The target is a peptidase S24/S26A/S26B/S26C domain-containing protein from an unclassified Acidiphilium.

Target sequence: MEGPIDLSEILDLRRPSRYPVRVAGDALARRGILSGDILIADAATPPAPGKVAVVMLAGDVLVAQLAWRNGQWQLLSGRAGTEPVPVEGDDAEIWAIITGLVRTQV

Starting nanobody binder, numbered sequentially along the chain: EVQLVESGGGLVQPGGSLRLSCAASGVTSGDFSMGWFRQAPGKGREFVATHFAVGNYVRTNYADSVKGRFTISRDNAGNSVYLQMNSLRAEDTAVYYCLFNPSWILSTGGGYTYWGQGTQVTVSS

Co-folded model of the target and the binder:
Amino acid sequence: MEGPIDLSEILDLRRPSRYPVRVAGDALARRGILSGDILIADAATPPAPGKVAVVMLAGDVLVAQLAWRNGQWQLLSGRAGTEPVPVEGDDAEIWAIITGLVRTQV
Amino acid sequence: EVQLVESGGGLVQPGGSLRLSCAASGVTSGDFSMGWFRQAPGKGREFVATHFAVGNYVRTNYADSVKGRFTISRDNAGNSVYLQMNSLRAEDTAVYYCLFNPSWILSTGGGYTYWGQGTQVTVSS
Repeated sequence: MEGPIDLSEILDLRRPSRYPVRVAGDALARRGILSGDILIADAATPPAPGKVAVVMLAGDVLVAQLAWRNGQWQLLSGRAGTEPVPVEGDDAEIWAIITGLVRTQV
Repeated sequence: EVQLVESGGGLVQPGGSLRLSCAASGVTSGDFSMGWFRQAPGKGREFVATHFAVGNYVRTNYADSVKGRFTISRDNAGNSVYLQMNSLRAEDTAVYYCLFNPSWILSTGGGYTYWGQGTQVTVSS
């Protein structure tokens, strides 16, 4: 029997590796992610090109889209004229992959 | 509004230890990032350590220059963070700033929202 939609089940929020974060800023708008959106991050999902990730860079924790180029991960902002940022060295680490999006203000 | 109060700085000989504390007030959730940056005279700010927590997900990270010597920790109440500094060297001399950002809000551009006033650490014989 089909029941009501359960967002916690659809977003798989019972996994201990998953956590919600709210987005500030519009740099990912071309990827369909707007300021004020709630993203579901999963620390256990492996990175892949084109995915949006939670990344630590020199003490800053941010969200950015991943690209794989020349044997390394790079962060794309989605804004024209912005250079990709490599994810390399001990001061850079991909922490989680975004697996879902909730937008309450449409 | 979050307010940060650092303490624990001082004068210490090379090889010595200090423990910095940062107490946060006005915090409404246990889901936050706190960390330490430092600034030596005439130099830019340098990342030292960070503690990030959202729900059950917890991560710490350290600058290479302090790995193995410094340890960041957070008390059980969750509103204070500590930096245990061991095997101190002259190059660790700096003003140490506590920083805070809510972990449930992540920027596409990075950065910390709140900064403390800083505490001086001086390593000298």

Every structure here is computed, as is every judgment that binding rises, falls or holds; none is measured.

## Isoleucine at 52

In the binder's CDR2, Phe52 rests against the target's Tyr19, Val61 and Trp95. Does changing phenylalanine 52 to isoleucine increase, decrease or preserve binding relative to the reference, the best design so far?

Predicted binding decreases. The variant has no reliable placement on the target, perhaps because isoleucine lacks the ring's reach.

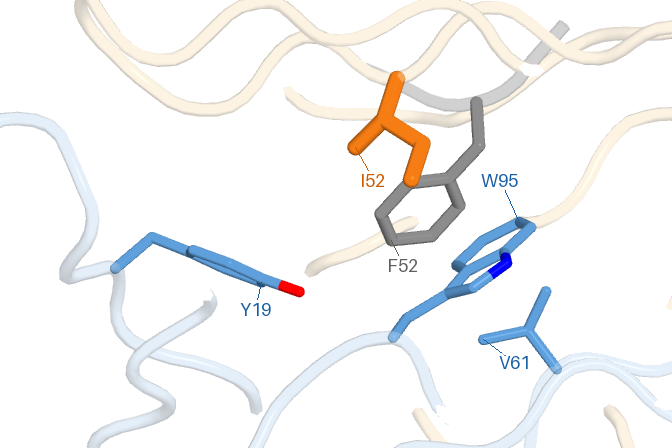
Phenylalanine 52 to isoleucine, with the old side chain gray, the new one orange and target Tyr19, Val61 and Trp95 blue. Only one of the repeated predictions is pictured each time, with dashes for its possible hydrogen bonds; a bond that most other predictions lack is treated as absent in the text.

## Lysine at 57

Also in CDR2, Tyr57 touches target Tyr19 and Ala43. Does tyrosine 57 to lysine reduce affinity?

Yes, predicted affinity falls, and the binder's position becomes uncertain. A flexible, charged side chain may suit this uncharged patch poorly.

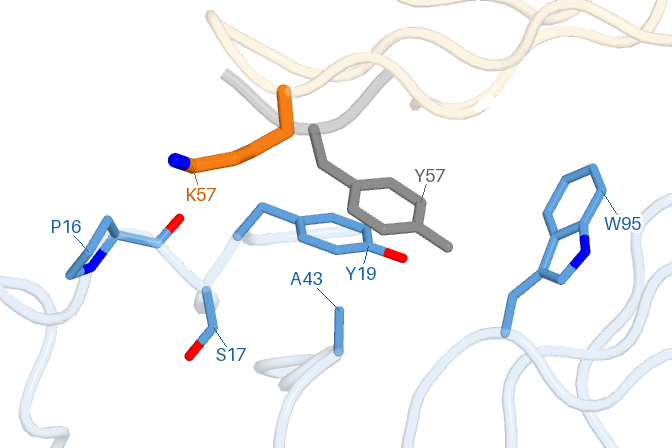
Tyrosine 57 to lysine, near target Tyr19 and Ala43.

## Aspartate at 106

Leu106 in CDR3 nestles among target Val21, Val54, Val61 and Val63, while its backbone hydrogen-bonds to those of Arg22 and Ala24. Does the leucine 106 to aspartate variant retain less affinity than the reference?

Yes, it is predicted to retain less, and no dependable complex emerges. Burying a charge among valines is probably costly.

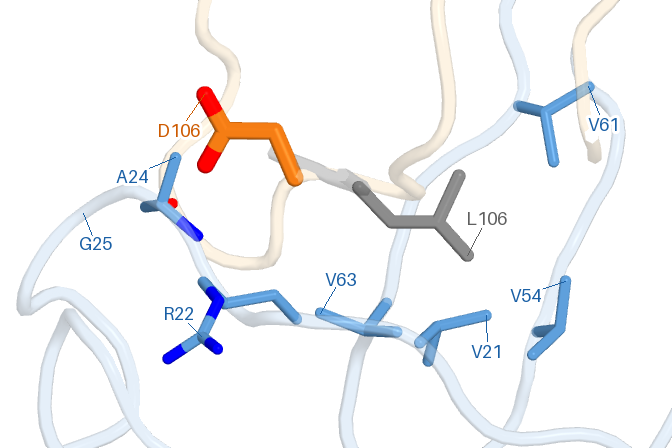
Leucine 106 to aspartate, laid onto the earlier design's pose, with target Val21, Val54, Val61 and Val63.

## Valine at 108

Thr108 in CDR3 touches target Ala27 and Leu28 and shares a backbone hydrogen bond with Ala24. How does threonine 108 to valine rate as a modification?

It is most likely harmful: modelled binding weakens, with no convincing fit. Valine has a similar shape, so the missing hydroxyl may matter, though these contacts do not show why.

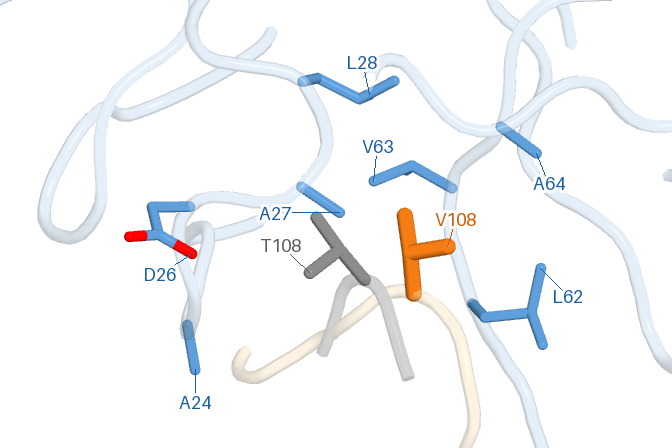
Threonine 108 to valine, near target Ala24, Ala27 and Leu28.

## Leucine at 103

Ser103 in CDR3 only grazes target Val21. Does serine 103 to leucine raise, lower or preserve binding?

Predicted binding rises greatly, and this variant becomes the reference. Leu103 lies against target Tyr19 and Trp95, apparently covering aromatic surface that serine cannot reach. Binder Ser33 also meets Trp95, while binder Tyr57 trades target Tyr19 for Ser17.

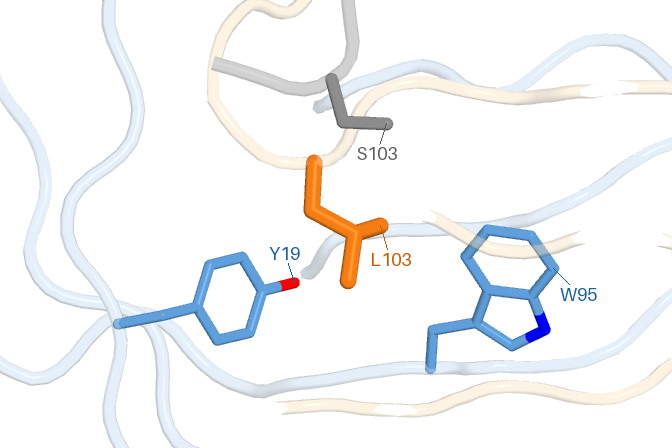
Serine 103 to leucine, beside target Tyr19 and Trp95.

## Tyrosine at 59

Arg59 in CDR2 forms a salt bridge with target Glu93 and hydrogen-bonds to the backbone of Ala43 and Trp95. Does arginine 59 to tyrosine reduce affinity?

Yes, computed affinity drops. Tyrosine touches and hydrogen-bonds to Glu93, but that seems a poor exchange for a charge pair and the bonds to the target's backbone.

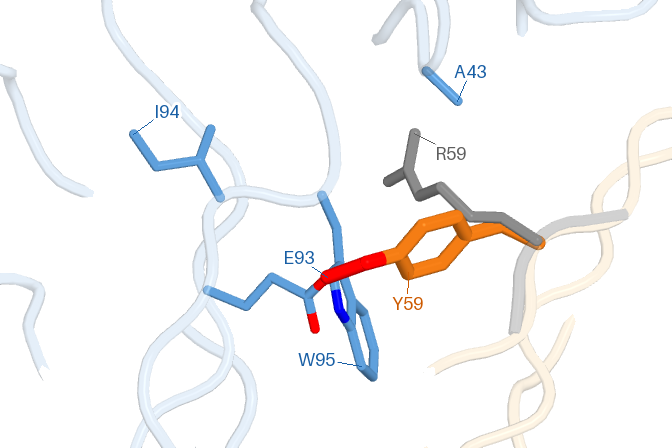
Arginine 59 to tyrosine, near target Ala43, Glu93 and Trp95.

## Valine at 57

Binder Tyr57 now contacts target Ser17, Ala43 and Ala44. Does the tyrosine 57 to valine variant retain less affinity?

No, it is expected to retain about the same, and the reference stays. Valine keeps only the Ala43 contact. The ring thus appears dispensable here, although lysine fares worse in the starting design.

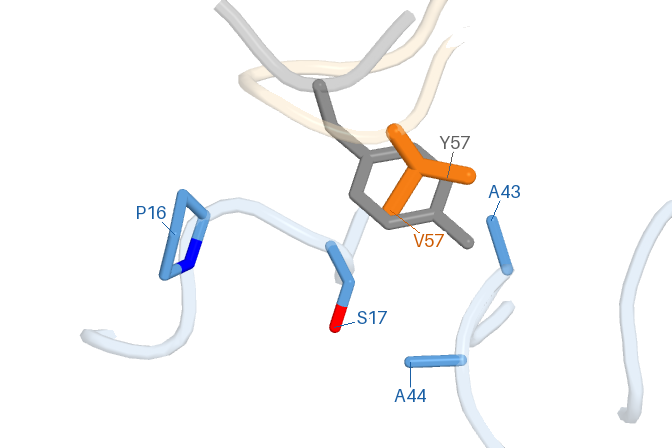
Tyrosine 57 to valine, near target Ser17, Ala43 and Ala44.

## Glycine at 52

In the reference, Phe52 lies against target Tyr19, Ala43 and Trp95. How does phenylalanine 52 to glycine rate?

The prediction rates it harmful. Glycine scarcely reaches Trp95 and loses the other two contacts, probably leaving a gap.

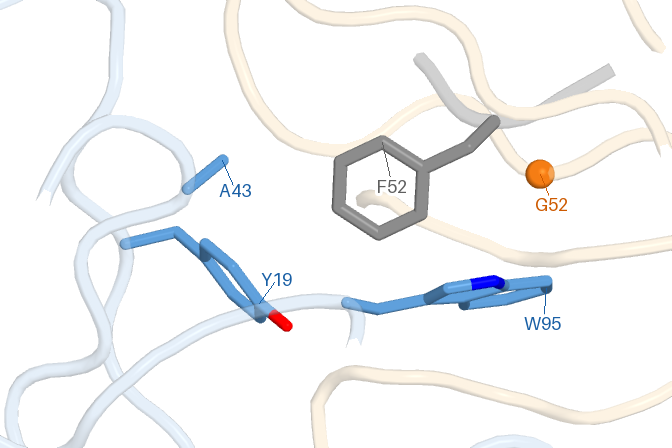
Phenylalanine 52 to glycine, near target Tyr19, Ala43 and Trp95.

## Histidine at 107

Ser107 in CDR3 brushes target Ala24, Val61, Leu62 and Val63. Does serine 107 to histidine strengthen binding, weaken it or leave it alone?

Predicted binding is essentially unchanged, so the substitution is not kept. Histidine settles against Ala24, suggesting room for a larger residue but little to gain.

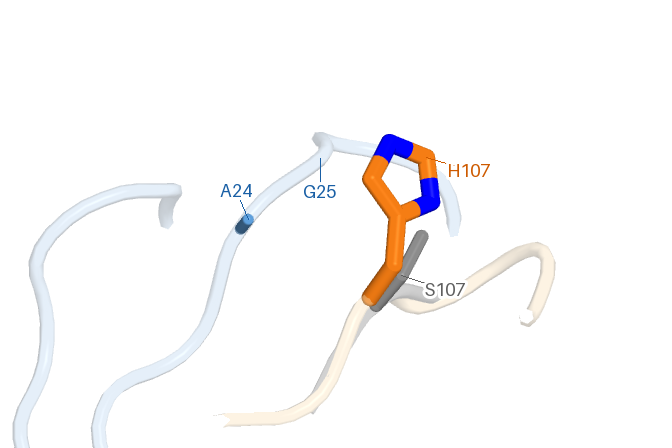
Serine 107 to histidine, beside target Ala24 and Gly25.

## Isoleucine at 106

Binder Leu106 still occupies the target's cluster of four valines. Does leucine 106 to isoleucine reduce affinity?

No, predicted affinity increases, and this variant, which also carries Leu103, becomes the reference. Isoleucine keeps all four valine contacts and the backbone bonds to Arg22 and Ala24, and adds target Leu62. Its branching may fit the pocket more closely. Next door, binder Ser107 regains a backbone bond to target Val63, though binder Thr108 loses its bonds to Ala24 and Ala27.

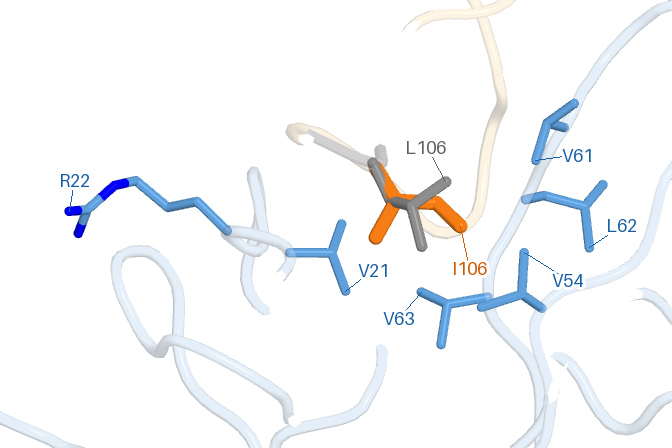
Leucine 106 to isoleucine, among target Val21, Val54, Val61, Leu62 and Val63.

## Isoleucine at 103

Binder Leu103 spans target Tyr19 and Trp95. Does the leucine 103 to isoleucine variant retain less affinity?

Yes, far less is predicted. Isoleucine keeps Tyr19 but loses Trp95. Leucine branches farther from the backbone, which may let it reach both rings; being hydrophobic seems insufficient.

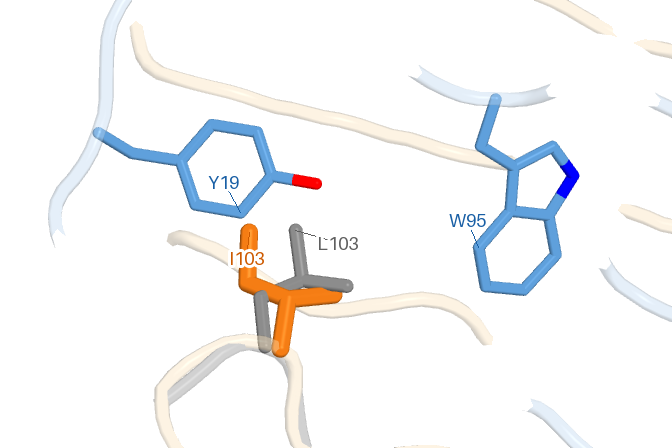
Leucine 103 to isoleucine, beside target Tyr19 and Trp95.

## Arginine at 52

Binder Phe52 continues to touch target Tyr19, Ala43 and Trp95. How does phenylalanine 52 to arginine rate?

It is most likely neutral for modelled binding, and phenylalanine stays. Arginine lies against Trp95, hydrogen-bonds to its backbone and forms a salt bridge with target Glu93. Binder Arg59 meanwhile loses its bonds to the backbone of Ala43 and Trp95, so gains and losses may cancel.

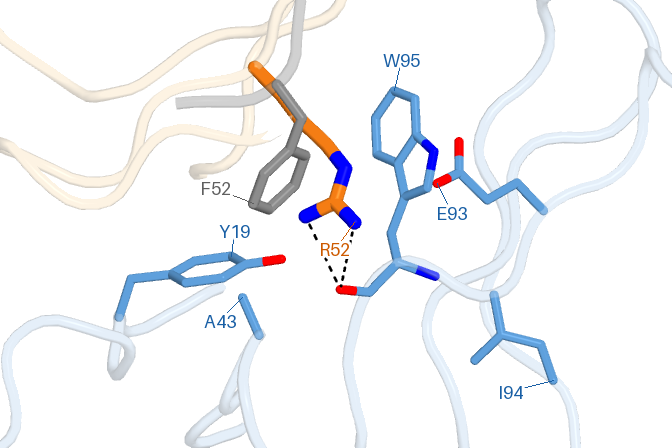
Phenylalanine 52 to arginine, near target Tyr19, Glu93 and Trp95.

## Valine at 99

Leu99 in CDR3 touches target Gly59. Does leucine 99 to valine increase, decrease or preserve binding?

Predicted binding decreases sharply. Valine makes no lasting target contact, and the binder's framework contacts rearrange: Phe37 leaves target Ala58, while Phe47 moves from Asp90 toward Ala58 and Gly59. Leucine may help set the binder's seating, since one lost contact hardly explains the drop.

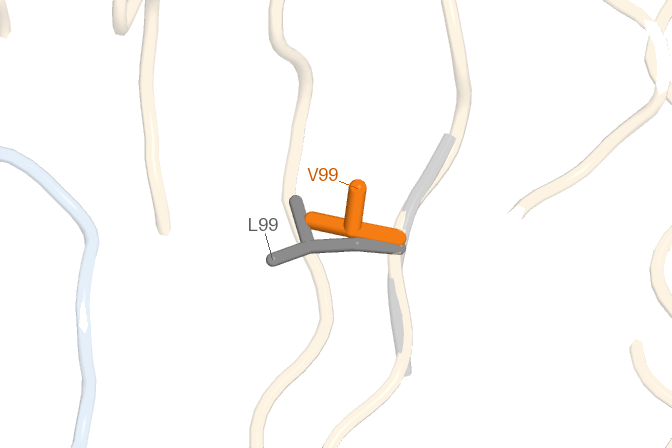
Leucine 99 to valine, with the old binder laid onto the new pose and no target residue close enough to draw.

## Threonine at 106

Binder Ile106 contacts the four target valines and Leu62. Does isoleucine 106 to threonine reduce affinity?

Yes, predicted affinity falls steeply, and the binder cannot be placed with confidence. Threonine shares isoleucine's early branch but is smaller and polar, probably a poor match for this oily pocket.

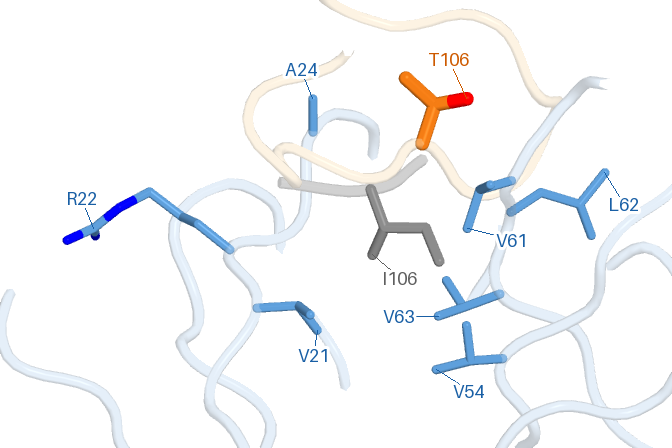
Isoleucine 106 to threonine, among target Val21, Val54, Val61, Leu62 and Val63.

## Tryptophan at 106

With binder Ile106 in that same pocket as the comparison, does the isoleucine 106 to tryptophan variant retain less affinity?

Yes, it is expected to retain much less. Tryptophan keeps the valine contacts and backbone bonds and reaches target Tyr19, but loses Leu62. Binder Ala63 and Asp64 also come away from target Asp90, suggesting that the bulky ring shifts the whole binder.

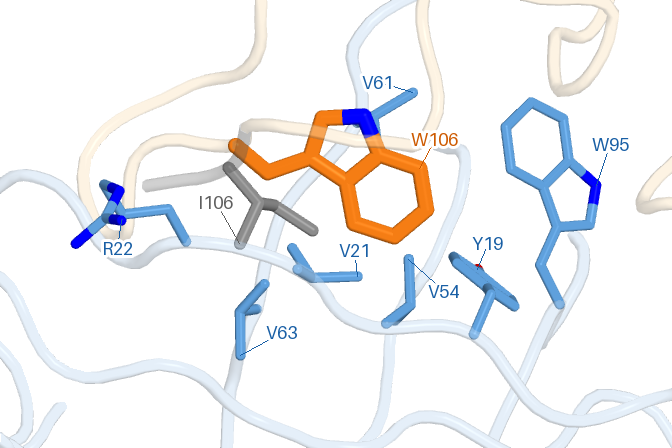
Isoleucine 106 to tryptophan, near target Tyr19, Val21, Val54, Val61 and Val63.

## Valine at 52

The reference keeps Phe52 against target Tyr19, Ala43 and Trp95. How does phenylalanine 52 to valine rate?

It is predicted to harm binding. Valine touches only Trp95. Like isoleucine and glycine, it may lack the reach that phenylalanine and arginine share.

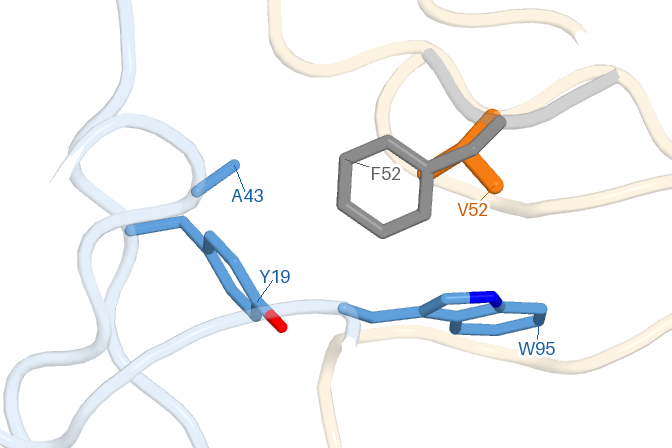
Phenylalanine 52 to valine, near target Tyr19, Ala43 and Trp95.

## Tyrosine at 59, alongside Ile106

Binder Arg59 still pairs with target Glu93 and bonds to the backbone of Ala43 and Trp95. In this background, does arginine 59 to tyrosine raise, lower or preserve binding?

Predicted binding drops greatly. Tyrosine again contacts and hydrogen-bonds to Glu93 alone, which supports the value of arginine's charge and multiple hydrogen-bond donors.

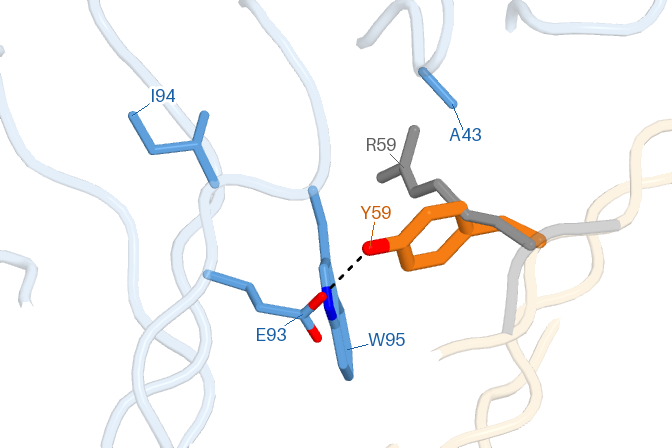
Arginine 59 to tyrosine, beside target Ala43, Glu93 and Trp95.

## What the target wants

The best design carries serine 103 to leucine and leucine 106 to isoleucine. It has a confidently modelled interface and is predicted to bind far better than the start.

Final sequence: EVQLVESGGGLVQPGGSLRLSCAASGVTSGDFSMGWFRQAPGKGREFVATHFAVGNYVRTNYADSVKGRFTISRDNAGNSVYLQMNSLRAEDTAVYYCLFNPLWIISTGGGYTYWGQGTQVTVSS

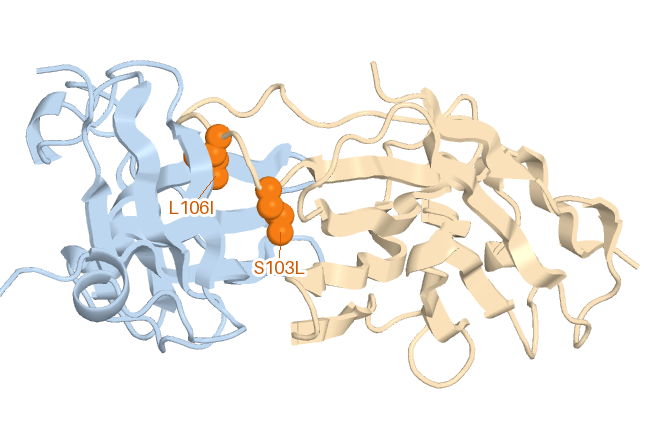
The final complex, with the target pale blue, the binder pale orange and the substituted side chains as orange spheres.

The predictions favor two closely fitted hydrophobic residues in CDR3. Leucine at 103 spans the target's Tyr19 and Trp95. Isoleucine at 106 fills the target's valine pocket, while binder backbone at 104, 106 and 107 bonds to target Arg22, Ala24 and Val63. In CDR2, they favor arginine at 59, facing target Glu93, and a far-reaching side chain at 52, either phenylalanine or arginine. Binder Leu99 and Thr108 are best kept, while 57 tolerates valine and 107 histidine.

They argue against charge, polarity or great bulk at 106, shorter side chains at 52, lysine at 57 and tyrosine at 59. Even conservative substitutions need care: leucine to isoleucine improves predicted binding at 106 and greatly weakens it at 103.